Student: A phenylalanine sits on a helix beside an open strand edge in our target, an ABM domain-containing protein from Dictyostelium. The binder is a nanobody, and both chains are numbered sequentially.

Target: MSSTQQVNVLAIASCKPEFTQEFIEFFKTIVKESRKEKGMIKYDLNQDSVNPNVFYVCEEYKSMADFEFHKTTPHFLSMVKYVEGKVESLEIKLMKPIE

Starting nanobody: QVQLVESGGGSVQAGGSLRLSCAASGSIDDILSEGWYRQAPGKQRELVAAIYADTITEYADFVKGRFTISRDNAKNTVYLQMNSLKPEDTAVYYCKAFLFGTGRTARLRTYWGQGTQVTVSS

The predicted pose of the binder on its target:
């Protein structure tokens, strides 16, 4: 557990097709709030080129401590409630940057 | 893989107290939320209490301050302290967890315990 190592996260989410636009509008608010965090380097929402209800969030945190802080924010907690109610799958991969 | 095991159910007279426990075990990476639900015969399963990020709690309106949800992070155990129990609290109580398991690709999934019976007599 290195508190100084940059942490990259790829989140992969899918929702029911009928909720695609709602998902986009909701996660735009999560993107906006997440980018305000001191420890956030990158937080970008992307849509799959073929399956419009599949999304990728590309996240880069200055440290593991900053990733843990992200998980305590009001916008993260709001996202957890939304995902639990509306998202069919969510996977994450924790990664280290290659220099 | 991940298992939720409830305990602490039983029979009690109205006005009494019970403490439910739910121990989570297995390949767990990160727990996003945990909660207690209940189901009485002939009724739909309903939320009783939930806890998010180990600190933010929510309660159903019928709880009215009688129940408290809490978590022991070291034991991966969530509790429901139930005070001032009423006959209408009689139900099977289920633990729920919304979590990522361990592995190269962590998937977020919902897990349920098998339930523990709470019976409150007048």
């Amino acid at each position: 557990m290195s508190s100084t190592q940059q942490v990259n996260v790829l989140a992969i989410a899918s929702c029911k097709p009928e909720f695609t636009q709602e998902f986009i509008e909701f996660f735009k608010t999560i993107v906006k709030e997440s980018r305000k965090e001191k420890g956030m380097i990158k937080y970008d929402l992307n849509q799959d080129s073929v399956n419009p209800n599949v999304f990728y969030v590309c996240e880069e945190y200055k440290s593991m401590a900053d990733f843990e802080f992200h998980k305590t924010t009001p916008h993260f907690l709001s996202m957890v409630k939304y995902v639990e109610g509306k998202v069919e799958s969510l996977e994450i991969k924790l990664m280290k940057p290659i220099e | 893989q991940v298992q939720l095991v409830e305990s602490g159910g039983g029979s009690v007279q109205a006005g009494g107290s019970l403490r439910l426990s739910c121990a989570a075990s297995g390949s767990i990476d990160d727990i996003l939320s945990e909660g207690w639900y209940r189901q009485a015969p002939g009724k739909q399963r309903e939320l009783v209490a939930a806890i998010y990020a180990d600190t933010i709690t929510e309660y159903a309106d019928f709880v009215k301050g009688r129940f408290t949800i809490s978590r022991d992070n070291a034991k991966n155990t969530v509790y429901l302290q139930m005070n001032s129990l009423k006959p209408e609290d009689t139900a099977v109580y289920y633990c729920k967890a919304f979590l990522f398991g361990t592995g190269r690709t962590a998937r977020l999934r919902t897990y349920w315990g098998q339930g523990t019976q709470v019976t409150v007599s007048s």

Tutor: That residue is the target's Phe76. All structures and outcomes here are a model's predictions, and real binding may differ.

Student: The first trial makes Y52N and K96M in the binder. What do the old residues touch?

Tutor: Tyr52 in CDR2 rests against target Lys81, and Lys96 in CDR3 forms a salt bridge with target Glu84. The pair is predicted to be very damaging. No reliable pose emerges, perhaps because an aromatic surface and a charge disappear together.

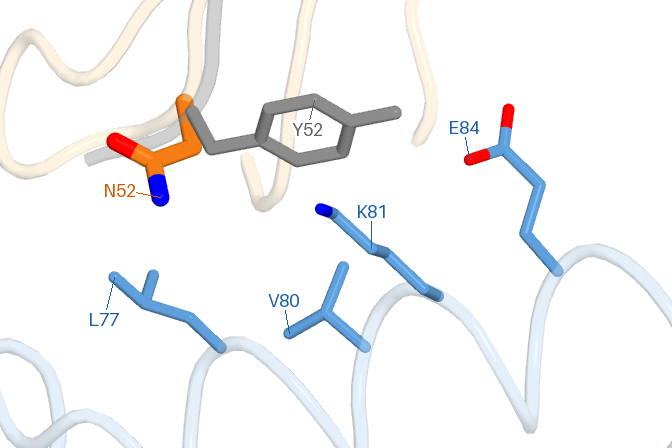
Y52N laid onto the parent's pose near Leu77, Val80, Lys81 and Glu84, with old side chains gray, new ones orange and target residues blue. In every panel, a dashed line is a polar contact in that particular model; only those that persist from model to model count as bonds in the text.

Student: What about L32W and L108V?

Tutor: Leu32 in CDR1 touches target Phe76 and Val80, while Leu108 in CDR3 packs and pairs backbones with target Leu90. Computed binding goes up, making this the parent sequence. Trp32 adds target Met79, Leu90 and Ile92, so its large ring plausibly fills the space between helix and strand. Val108 keeps the old contacts, and binder Ser33 gains a hydrogen bond to target Glu84. Neither change is tested alone.

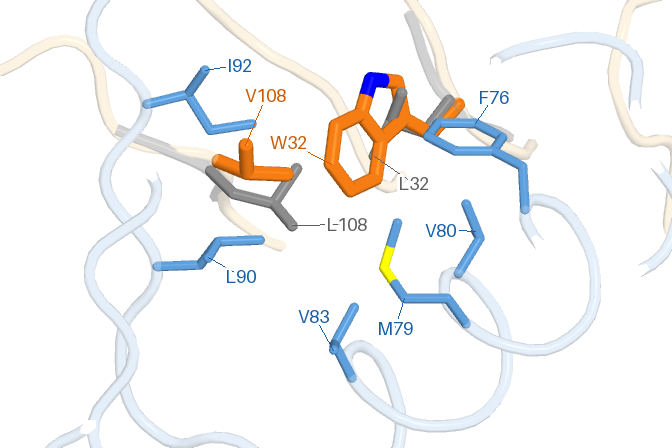
L32W and L108V with target Phe76, Met79, Val80, Val83, Leu90 and Ile92.

Student: And A53I, A106S and R109E?

Tutor: Ala53 in CDR2 and Arg109 in CDR3 have no steady partner; Ala106 pairs backbones with target Ile92. The calculation favors the trio, which is carried forward. Ile53 reaches target Phe76 and Leu77, Ser106 adds a hydrogen bond to target Lys93, and Glu109 stays unengaged. Extra hydrophobic burial and the new bond could both contribute.

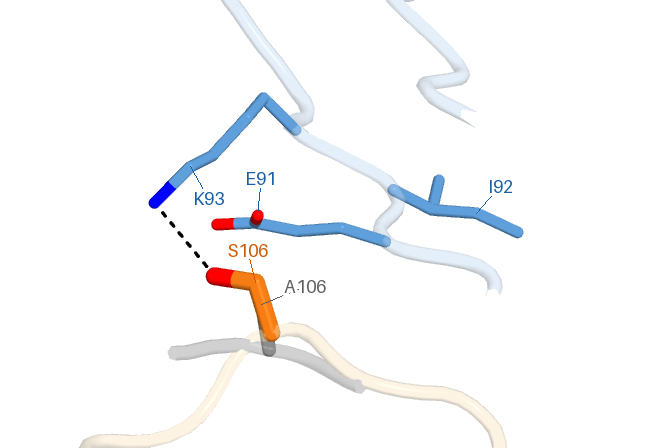
A106S with target Glu91, Ile92 and Lys93.

Student: What happens with E58W and V108D?

Tutor: Glu58 in CDR2 has a salt bridge to target Lys81, and Val108 lies against target Leu90 and Ile92. The modelled interaction gets much weaker. The pose shifts, with Trp58 on target Leu77 and Lys81, and Asp108 trading its backbone pairing for a salt bridge to target Lys16. A charge probably suits that hydrophobic spot poorly, though Glu58's bridge is lost too.

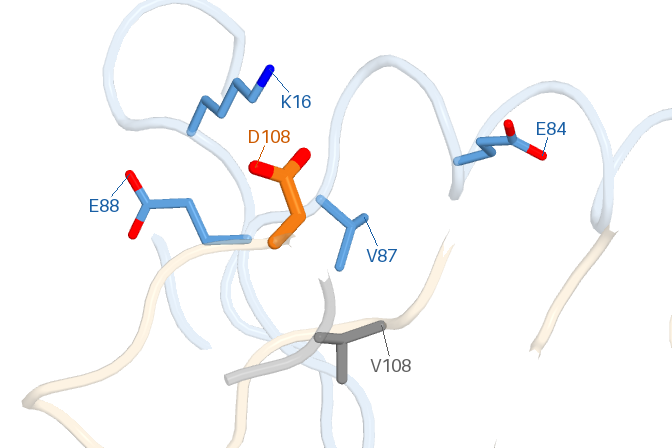
V108D, with the parent laid onto the new pose, near target Lys16, Glu84, Val87 and Glu88.

Student: How does I53W fare?

Tutor: Ile53 sits on target Phe76 and Leu77. Tryptophan is predicted to destabilize the complex greatly. The binder finds no dependable placement, suggesting the ring is too bulky here.

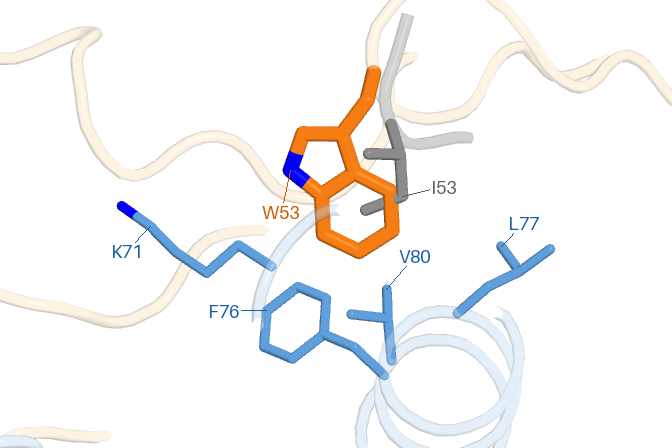
I53W laid onto the parent's pose near target Lys71, Phe76, Leu77 and Val80.

Student: And S106Y?

Tutor: Ser106 touches target Glu91 and Lys93 and pairs backbones with Ile92. Tyrosine is predicted to be tolerated, without a gain, so serine stays. Only the backbone bond survives, which suggests it matters more than serine's other contacts.

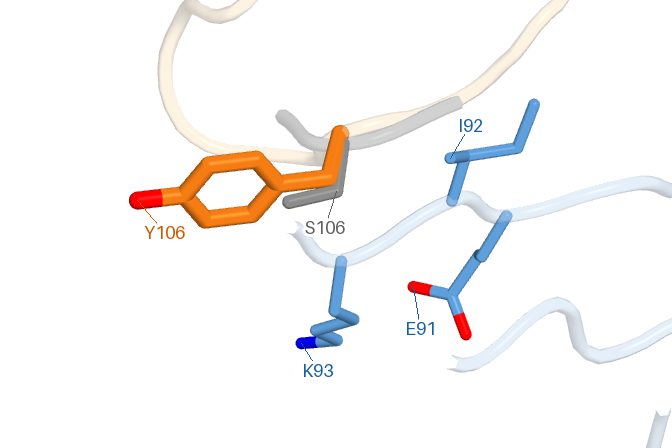
S106Y with target Glu91, Ile92 and Lys93.

Student: What do I56T and F98R do?

Tutor: Ile56 in CDR2 covers target Leu77; Phe98 in CDR3 covers target Val83 and Glu84. Computed binding goes down sharply. Thr56 hydrogen-bonds to target Lys81 and Arg98 bridges to Glu84, while binder Asp54 replaces Glu58 as Lys81's charged partner. The new polar contacts apparently cannot repay the lost packing.

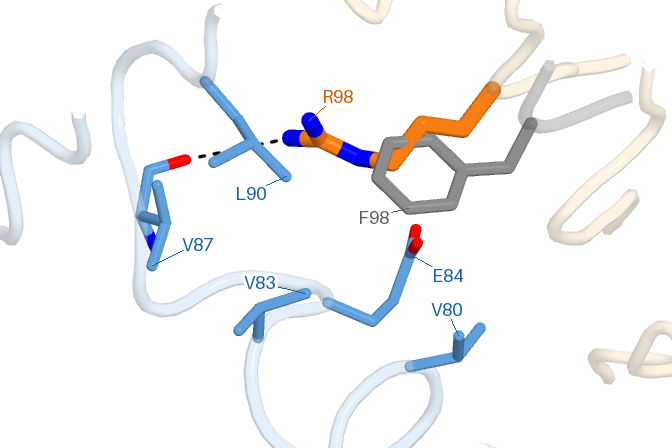
F98R with target Val80, Val83, Glu84, Val87 and Leu90.

Student: What about W32Y with F98T?

Tutor: Trp32 spans five hydrophobic target residues, and Phe98 lies on target Val83 and Glu84. The calculation strongly disfavors this pair. It yields no trustworthy pose, possibly because shrinking both side chains leaves the hydrophobic center underfilled.

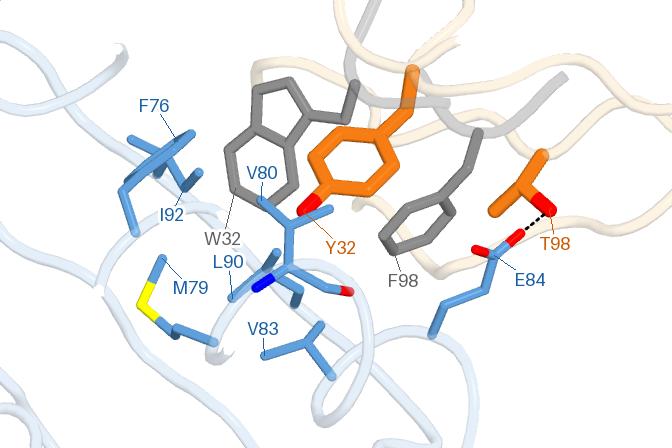
W32Y and F98T laid onto the parent's pose near target Phe76, Met79, Val80, Val83, Glu84, Leu90 and Ile92.

Student: And D30G, F98M and R107E together?

Tutor: Asp30 in CDR1 bridges to target Lys71, Phe98 covers target Val83 and Glu84, and Arg107 in CDR3 leans on target Glu91. The set is predicted to be severely damaging. Gly30 has no lasting contact, Met98 keeps only Glu84, and Glu107 just grazes target Glu88 and Ser89. Any of these losses could matter.

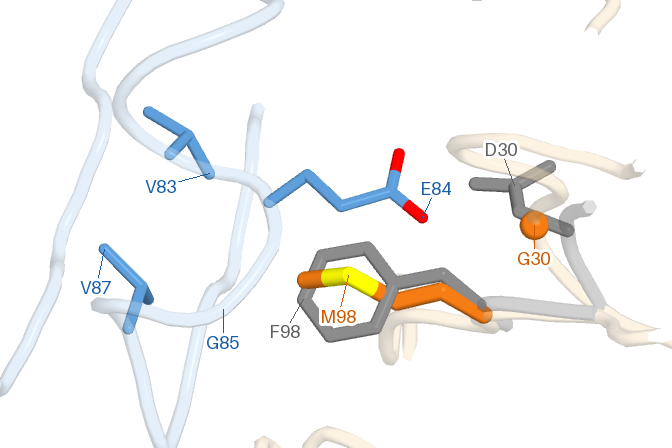
F98M and D30G, with the parent laid onto the new pose, near target Val83, Glu84, Gly85 and Val87.

Student: What does D30E do?

Tutor: It replaces the aspartate paired with target Lys71. The modelled interaction gets stronger, and this becomes the parent sequence. Glu30 keeps the salt bridge, while binder Phe100 gains packing on target Ile92 and Arg107 bridges to target Glu91. The longer side chain may let the binder settle more comfortably.

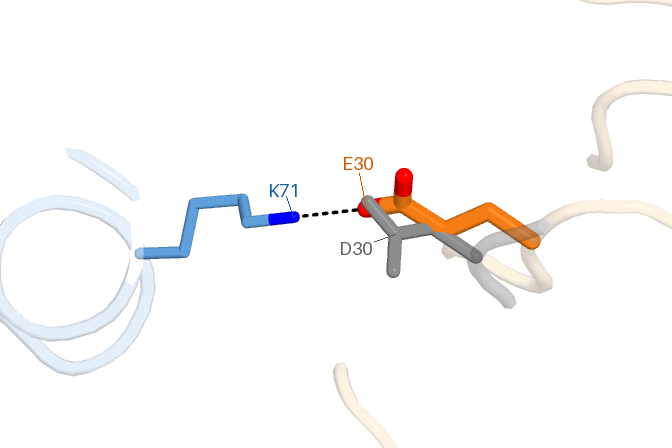
D30E with target Lys71.

Student: How about F98R and R107K?

Tutor: Phe98 rests on target Val83 and Glu84, and Arg107 has that bridge to Glu91. Together the changes are predicted to destabilize the complex badly. Arg98 pairs with Glu84 but leaves Val83, and Lys107 only brushes target Leu90 and Glu91. Complementary charge seems insufficient without the right shape.

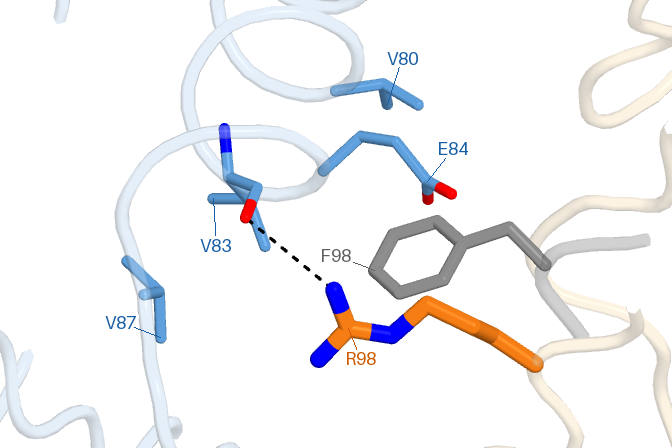
F98R with target Val80, Val83, Glu84 and Val87.

Student: And I53L?

Tutor: In this parent sequence, Ile53 touches only target Phe76. Leucine is predicted to be advantageous and is kept. It reaches both Phe76 and Leu77, so branching farther from the backbone probably fits this patch better.

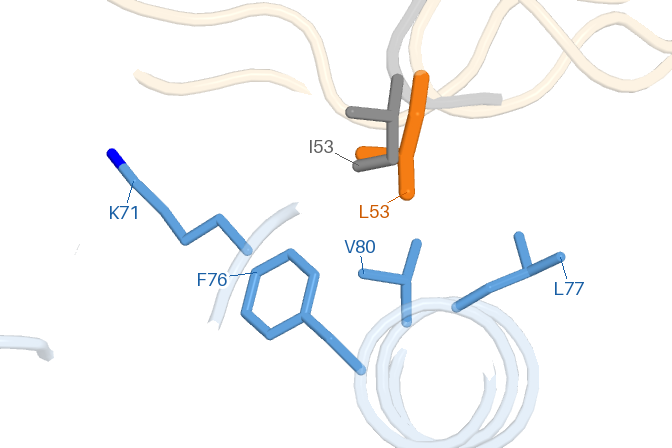
I53L with target Lys71, Phe76, Leu77 and Val80.

Student: What comes of F100S?

Tutor: Phe100 in CDR3 lies against target Ile92. Computed binding goes down. Serine makes no stable contact, presumably leaving that hydrophobic side chain less covered.

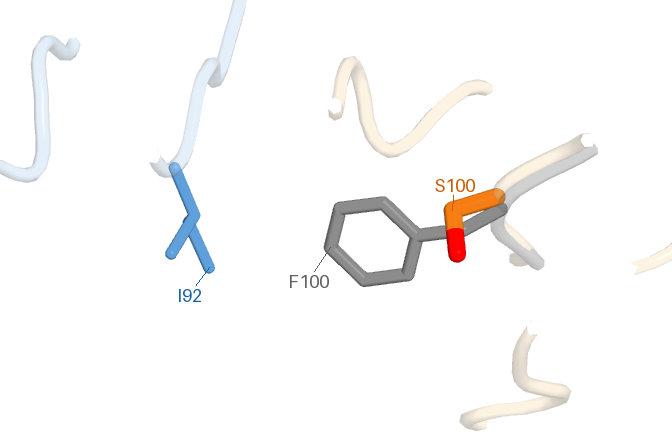
F100S with target Ile92.

Student: And S33H with S106D?

Tutor: Ser33 in CDR1 hydrogen-bonds to target Glu84, and Ser106 to the backbone of target Ile92. The modelled interaction gets far weaker. His33 scarcely reaches Glu84. Asp106 keeps the backbone pairing and bridges to target Lys93, but sits near the negative Glu91. The lost bond at 33, the repulsion or both may be responsible.

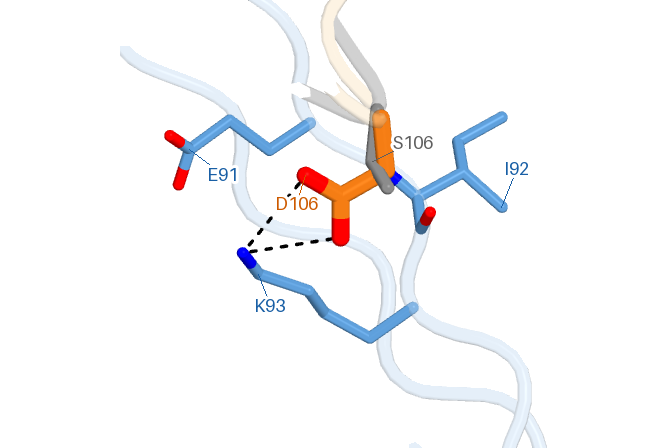
S106D with target Glu91, Ile92 and Lys93.

Student: What about L53I and F98Y?

Tutor: Leu53 contacts target Phe76 and Leu77; Phe98 contacts target Val83 and Glu84. This combination is heavily disfavored by the calculation. Ile53 loses Phe76, undoing an earlier gain. Tyr98 keeps both partners, so the contacts don't reveal whether its hydroxyl adds a cost.

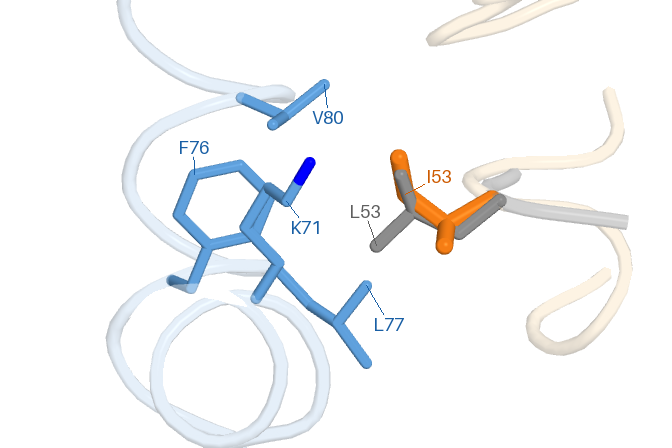
L53I with target Lys71, Phe76, Leu77 and Val80.

Student: How do L53M and R107E turn out?

Tutor: Leu53 covers target Phe76 and Leu77, and Arg107 pairs with target Glu91. The changes are predicted to be damaging. Met53 keeps its partners and adds target Val80, but Glu107 faces a like charge in Glu91, and binder Glu30 nears target Glu68. Repulsion is a likely cause, although methionine's effect isn't isolated.

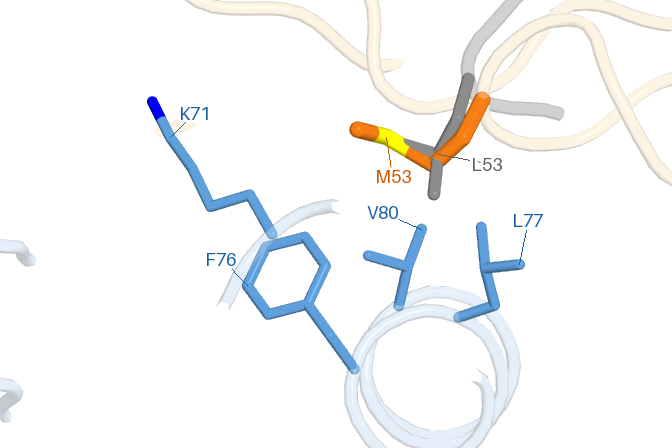
L53M with target Lys71, Phe76, Leu77 and Val80.

Student: And S33K?

Tutor: Ser33 has its hydrogen bond to target Glu84. With lysine, computed binding goes down, even though a salt bridge to Glu84 forms. Binder Lys96 already pairs with that glutamate, so a second long, positive side chain may crowd it.

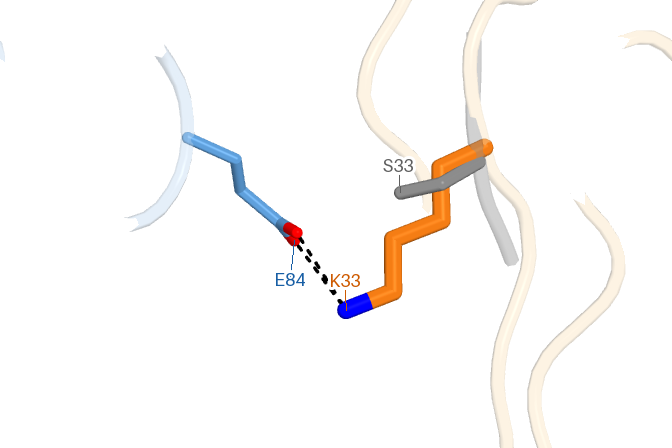
S33K with target Glu84.

Student: Which design comes out best overall?

Tutor: The one carrying D30E, L32W, A53L, A106S, L108V and R109E. Its predicted binding is far better than the start's, with a confidently modelled interface.

Final nanobody: QVQLVESGGGSVQAGGSLRLSCAASGSIDEIWSEGWYRQAPGKQRELVAAIYLDTITEYADFVKGRFTISRDNAKNTVYLQMNSLKPEDTAVYYCKAFLFGTGRTSRVETYWGQGTQVTVSS

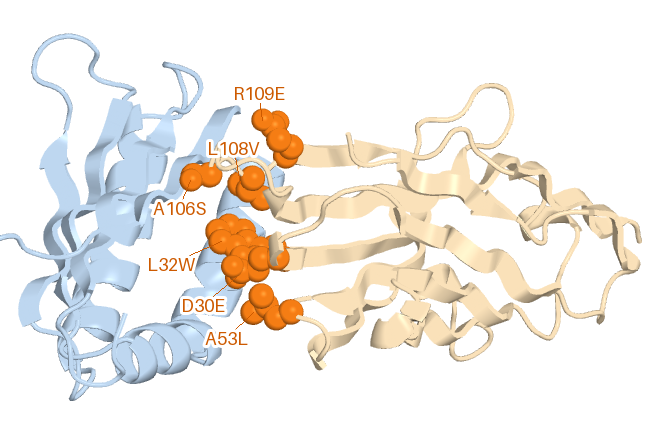
The final complex, with the target pale blue, the binder pale orange and side chains that differ from the start as orange spheres.

Student: So what does this target want from a binder?

Tutor: The predictions favor a well-fitted hydrophobic center: tryptophan at binder position 32 between helix and strand, leucine at 53 on target Phe76 and Leu77, and phenylalanine at 100 on target Ile92. They also support keeping Tyr52, Ile56 and Phe98, although those are only changed alongside other residues.

Along the strand, they favor backbone pairing from binder positions 106 and 108 to target Ile92 and Leu90, with serine or tyrosine at 106 and a hydrophobic residue at 108. Around the rim, binder Glu30 and Glu58 meet target Lys71 and Lys81, binder Arg107 meets target Glu91, and binder Lys96 and the small Ser33 share target Glu84.

The calculations argue against tryptophan at 53, larger residues at 33, negative charges near target Glu91, and giving up hydrophobic packing to gain a salt bridge.